# Fitting a nanobody to a carrier domain

How can a binder cover greasy side chains while satisfying the polar backbone beside them? That was the problem on this carrier domain-containing protein from Pseudomonadota, where the site mixed helices with loops and hydrophobic residues with charged ones.

Target sequence: MMSKKEVMLETVLDVINNIKKTGFTRDSVEQDFYLGGDLGVDSKEMLEIWYELEQRLNIRVQDAEKRDLYTLDDVINLLESKLVPVAATL

Starting nanobody (VHH): EVQLVESGGGLVQPGGSLTLSCAASGFTVSDAVMAWYRQAPGKKRELVAGILKDGSALYMDSVKGRFTISRDNAKNSVYLQMNSLRAEDTAVYYCAARVRLGGVEVYWGQGTLVTVSS

All structures and binding outcomes here were computed predictions, untested by experiment. Numbering is sequential along each chain, with no antibody scheme, and residues belong to the binder unless marked as the target's. Each design was made from, and compared with, the best so far, called the parent.

## 1. Arg98Leu

Arg98, in CDR3, lay against target Asn58 and Ile59. It hydrogen-bonded to the backbone of target Lys82 and, through its own backbone, to target Asn58. With Arg98Leu, binding was predicted to be far poorer. No reliable pose emerged, perhaps because leucine's side chain cannot donate a hydrogen bond.

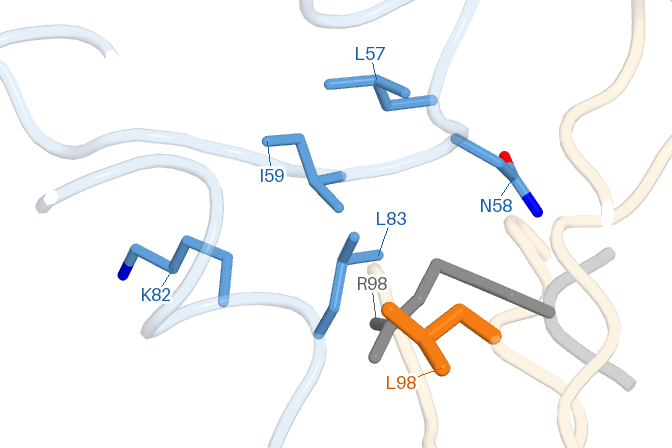
Arg98Leu, with the old side chain gray, the new one orange, and target residues including Asn58 and Lys82 blue. Only one of the repeated predictions is pictured each time, with dashes for its possible hydrogen bonds; the discussion ignores those that don't recur across predictions.

## 2. Leu52His

Leu52, in CDR2, rested against target Leu57. Introduced into this binder, Leu52His was a large setback for predicted binding. The complex became uncertain, and a polar ring was probably a poor substitute in a contact between leucines.

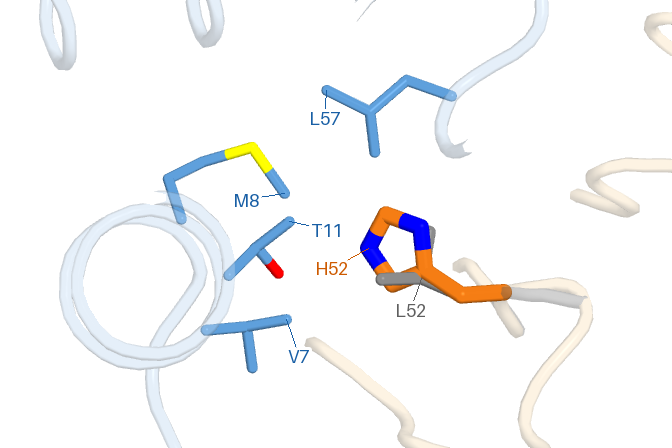
Leu52His, overlaid on the parent's pose, near target Val7, Met8 and Leu57.

## 3. Val33Lys

Val33, in CDR1, also touched target Leu57. For the Val33Lys variant, expected binding was far weaker than the parent's. The binder could not be placed with confidence, plausibly because a long, charged side chain had entered a hydrophobic contact.

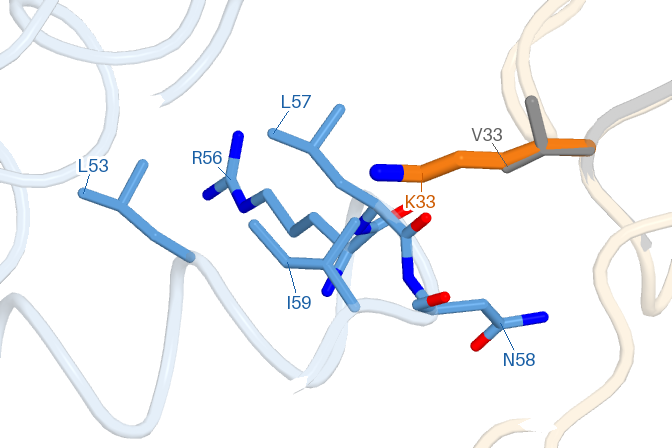
Val33Lys, overlaid on the parent's pose, near target Arg56 and Leu57.

## 4. Arg98Asn

This change put a short amide in place of the arginine that reached the backbone of target Lys82. In the prediction, the Arg98Asn mutant looked like a long step backward. No dependable contacts remained to inspect. Asparagine can donate hydrogen bonds, but it may have lacked the reach.

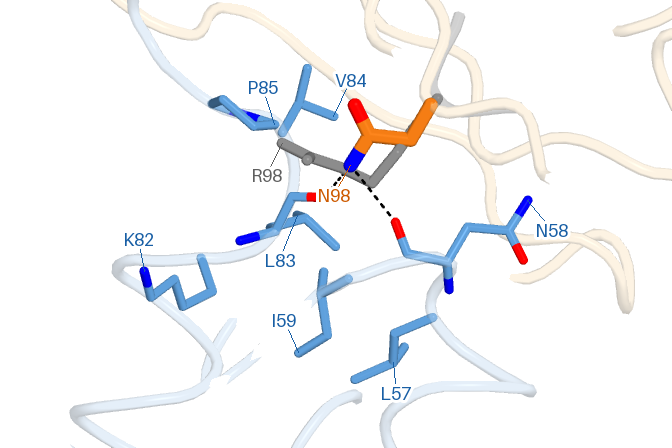
Arg98Asn beside target Asn58, Lys82 and Val84.

## 5. Tyr59Phe/Arg98Glu

Tyr59, in CDR2, touched target Met1, while Arg98 bridged target Asn58 and Lys82. With Tyr59Phe/Arg98Glu, modelled binding was much poorer, and the pose was unresolved. A carboxylate would be ill suited to facing backbone carbonyls, although neither change was tested alone.

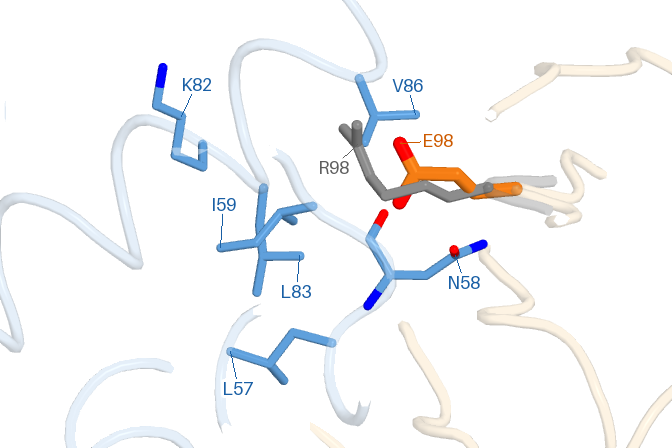
Arg98Glu beside target Asn58, Ile59 and Lys82.

## 6. Ala32His

Ala32, in CDR1, only grazed target Asn58. Introducing Ala32His was a major setback for computed binding. No convincing complex formed. The ring may have crowded the target or disturbed the shape of CDR1.

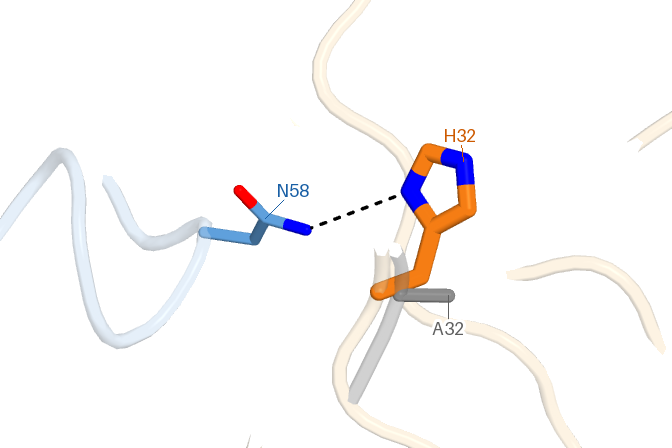
Ala32His beside target Asn58.

## 7. Ala32Tyr

Here the same alanine, at the fringe of target Asn58, became tyrosine. For the Ala32Tyr variant, binding was expected to be much weaker than the parent's. Its placement was also doubtful, suggesting that this position had little room for a ring.

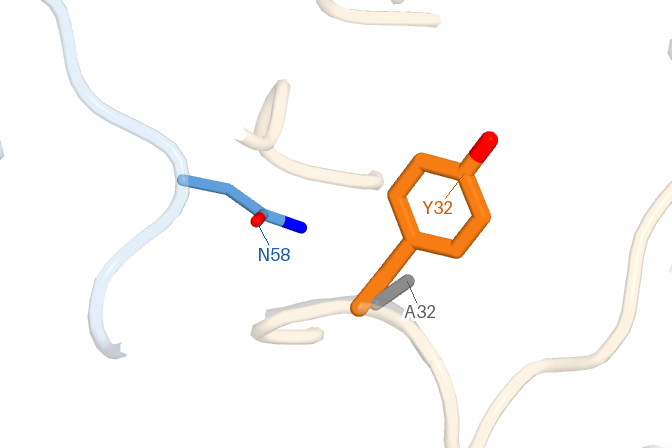
Ala32Tyr, overlaid on the parent's pose, beside target Asn58.

## 8. Leu58Phe

The binder's Leu58, in CDR2, sat against Lys4 and Val7 on a target helix. As modelled, the Leu58Phe mutant looked like a large improvement, and it became the parent.

Phenylalanine kept both partners, and neighbouring Tyr59 gained a backbone-to-backbone hydrogen bond with target Met2. The broad ring probably fitted better over the valine and the hydrocarbon stem of the lysine, settling CDR2 against the target's N-terminus.

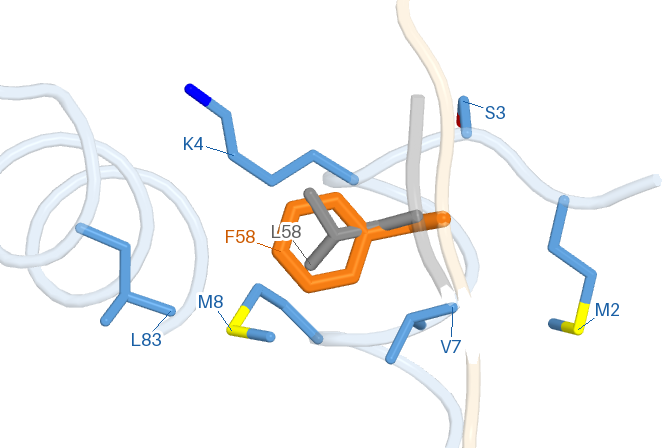
Leu58Phe among target Met2, Lys4, Val7 and Leu83.

## 9. Asp31Gln/Tyr59Leu

Asp31, in CDR1, and Tyr59 made backbone hydrogen bonds to target Asn58 and Met2, respectively, and Tyr59 also touched target Met1. With Asp31Gln/Tyr59Leu, predicted binding was comparable, so the parent was retained.

These interactions all survived, probably because they depended little on side-chain identity. Elsewhere, Phe58 gained contact with target Ser3 and Met60 with target Lys4, while Lys64 lost target Met1 and Ser3 and Val104 lost target Ile59.

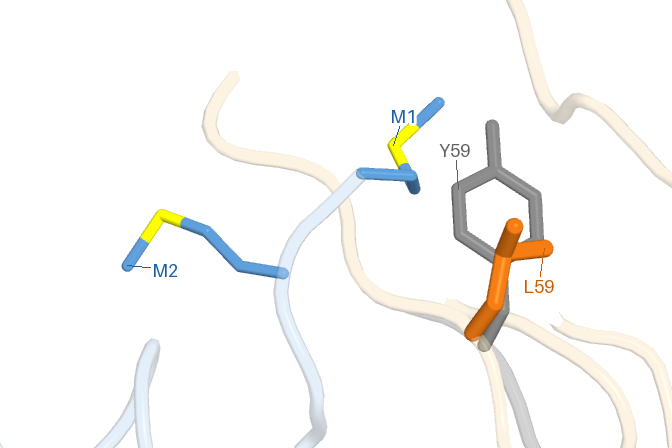
Tyr59Leu beside target Met1 and Met2.

## 10. Tyr59Phe/Arg98Tyr

Tyr59 lay along target Met1 and Met2, and Arg98 engaged target Asn58, Ile59, Lys82 and Leu83. Introduced together, Tyr59Phe/Arg98Tyr was a severe setback for predicted binding, leaving no trustworthy pose. Since position 59 had tolerated leucine, the stiff ring at 98 was the likelier cause, though it was not isolated.

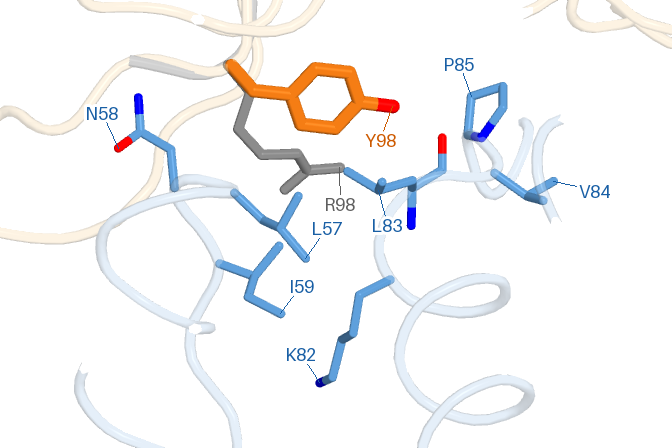
Arg98Tyr, overlaid on the parent's pose, near target Asn58, Lys82 and Leu83.

## 11. Arg98Gln

Arg98 still spanned the gap from target Asn58 and Ile59 to target Lys82 and Leu83. For the Arg98Gln variant, expected binding was stronger than the parent's, and the change was carried forward.

Gln98 hydrogen-bonded to the backbones of target Leu57, Asn58, Lys82 and Val84, and kept its own backbone bond to target Asn58. Val33 gained contact with target Leu83 and Val84, and Ala35 with target Val84. In exchange, framework Tyr37 lost its bond to target Leu83, and both it and Trp108 left target Pro85. A neutral amide that both donates and accepts, with more reach than asparagine, apparently suited this backbone-lined gap.

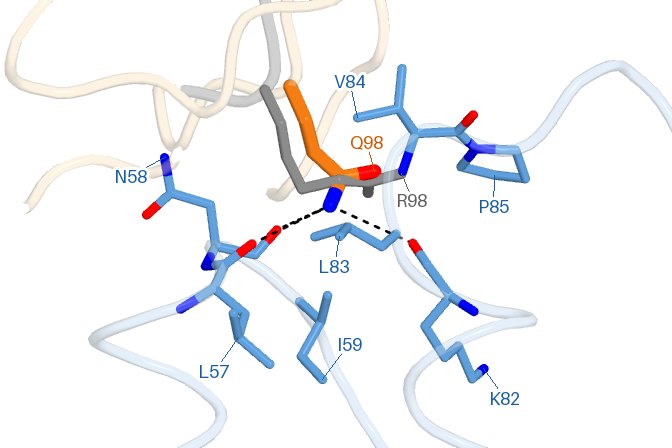
Arg98Gln among target Leu57, Asn58, Lys82 and Val84.

## 12. Ala57Trp/Phe58Asn

In CDR2, Ala57 brushed target Met2 and Val7, while Phe58 covered target Ser3, Lys4, Val7 and Leu83. The Ala57Trp/Phe58Asn mutant looked like a big step backward in modelled binding. No clear arrangement emerged. Losing the aromatic cover, forcing in tryptophan, or both could have been responsible.

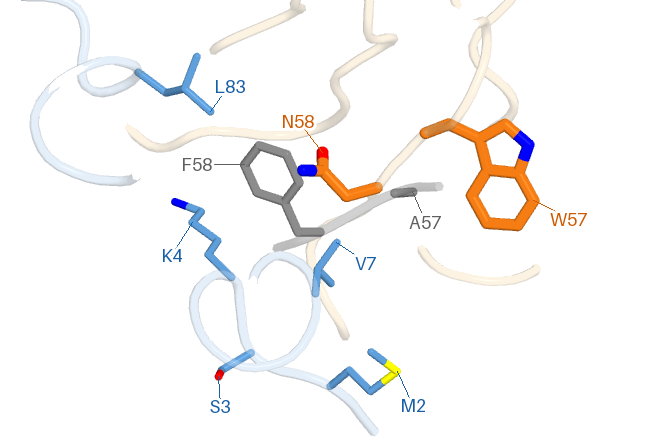
Ala57Trp/Phe58Asn near target Met2, Lys4, Val7 and Leu83.

## 13. Lys53Tyr

Lys53, in CDR2, ran alongside target Arg56 and Asn58, hydrogen-bonding to that asparagine and to the backbone of target Gln55. With Lys53Tyr, binding was predicted to be far poorer. The pose was unreliable, perhaps because a rigid phenol could not reproduce the bonds of a flexible amine.

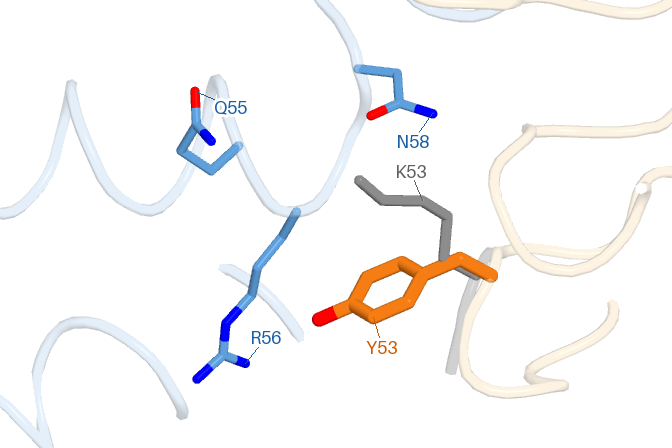
Lys53Tyr beside target Gln55, Arg56 and Asn58.

## 14. Lys53Asp

This change shortened the side chain that bonded to target Gln55 and Asn58, and reversed its charge. In this binder, Lys53Asp was a large setback for computed binding, with no well-defined complex. Even with target Arg56 nearby, the position seemed to need a long hydrogen-bond donor more than a negative charge.

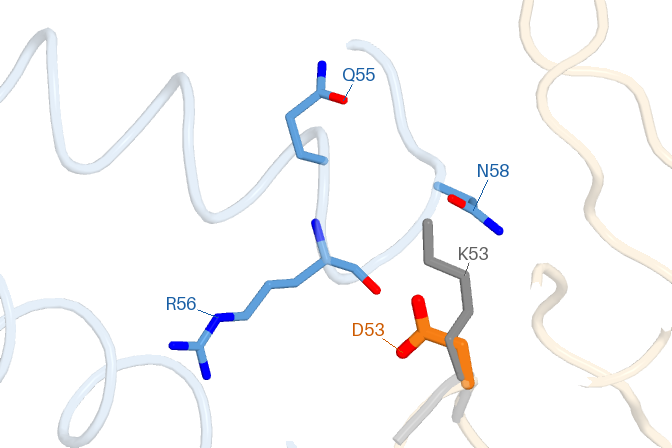
Lys53Asp beside target Gln55, Arg56 and Asn58.

## 15. Ala32Gly/Glu105Arg

Ala32 skimmed target Asn58, and Glu105, in CDR3, had no persistent partner on the target. For the Ala32Gly/Glu105Arg variant, binding was expected to be stronger, and it became the parent.

Gly32 still only skimmed that asparagine, and Arg105 found no lasting partner, so the contacts did not explain the gain. Loop flexibility or overall charge may have mattered, but neither change could be credited alone.

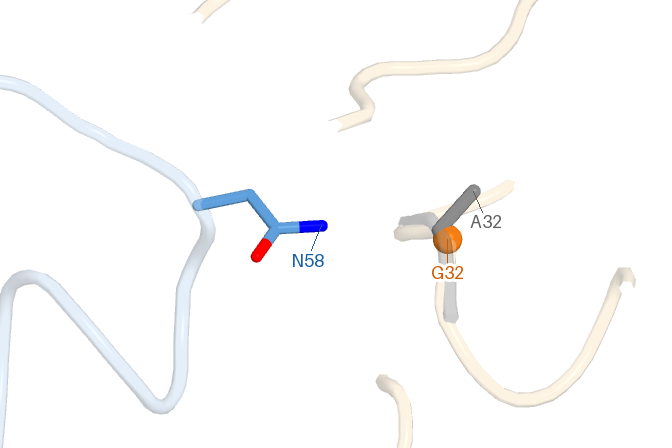
Ala32Gly beside target Asn58.

## 16. Val104Leu

Val104, in CDR3, leaned on target Asn58 and Ile59. In the prediction, the Val104Leu mutant looked like a step backward, and valine was kept.

Leucine additionally reached target Arg60, while Val33 picked up target Asn58 and Trp108 picked up target Ala87. However, Gln98 lost its bonds to the backbones of target Leu57, Lys82 and Val84. The extra bulk probably shifted the interface, trading hydrogen bonds for less useful packing.

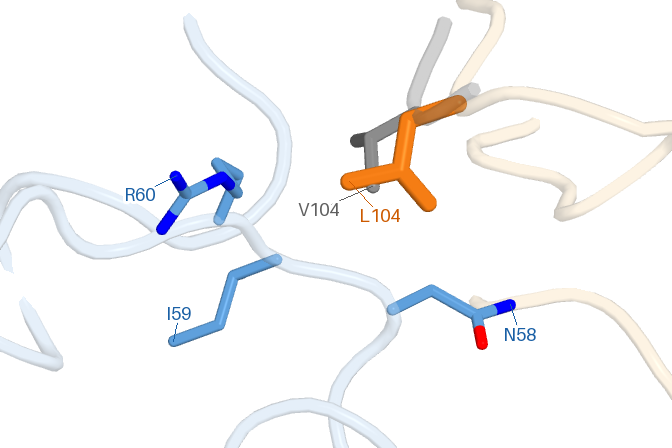
Val104Leu beside target Asn58, Ile59 and Arg60.

## 17. Val33Glu

Val33 now nestled among target Leu57, Leu83 and Val84. With Val33Glu, predicted binding was far poorer, and no credible pose was found. Together with the lysine result, this suggested that the hydrophobic patch resisted burying a charge of either sign.

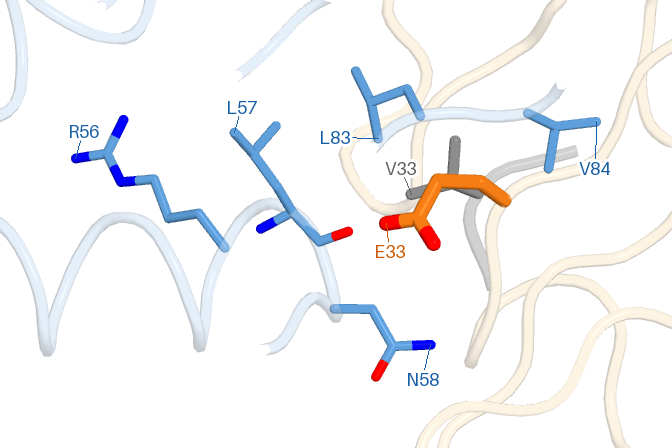
Val33Glu among target Leu57, Leu83 and Val84.

## What this target wants from a binder

The best design carried Ala32Gly/Leu58Phe/Arg98Gln/Glu105Arg. Its interface was modelled with confidence, and its predicted binding was far better than the starting nanobody's.

Final sequence: EVQLVESGGGLVQPGGSLTLSCAASGFTVSDGVMAWYRQAPGKKRELVAGILKDGSAFYMDSVKGRFTISRDNAKNSVYLQMNSLRAEDTAVYYCAAQVRLGGVRVYWGQGTLVTVSS

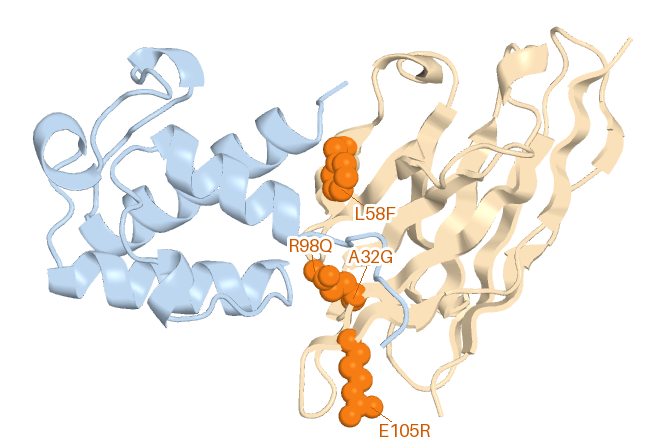
The final complex, with the target pale blue, the binder pale orange and the side chains that differ from the start as orange spheres.

The predictions favored hydrophobic side chains over the target's greasy surface: Val33 against target Leu57, Leu83 and Val84, Leu52 against target Val7, Met8, Leu57 and Leu83, and aromatic Phe58 over target Lys4 and Val7. For the target's exposed backbone, they favored hydrogen-bond donors of suitable reach, namely lysine at 53 and glutamine at 98, with Tyr37 and Arg100 adding further bonds. Positions 31 and 59 bonded through their own backbones and appeared more forgiving.

The predictions also favored a small residue at 32 and valine over leucine at 104, while Gly32 and Arg105 were supported only as a pair. They argued against charge at 33, a polar ring at 52, bulk at 32, and side chains at 53 or 98 that were short, acidic, aromatic or unable to hydrogen-bond.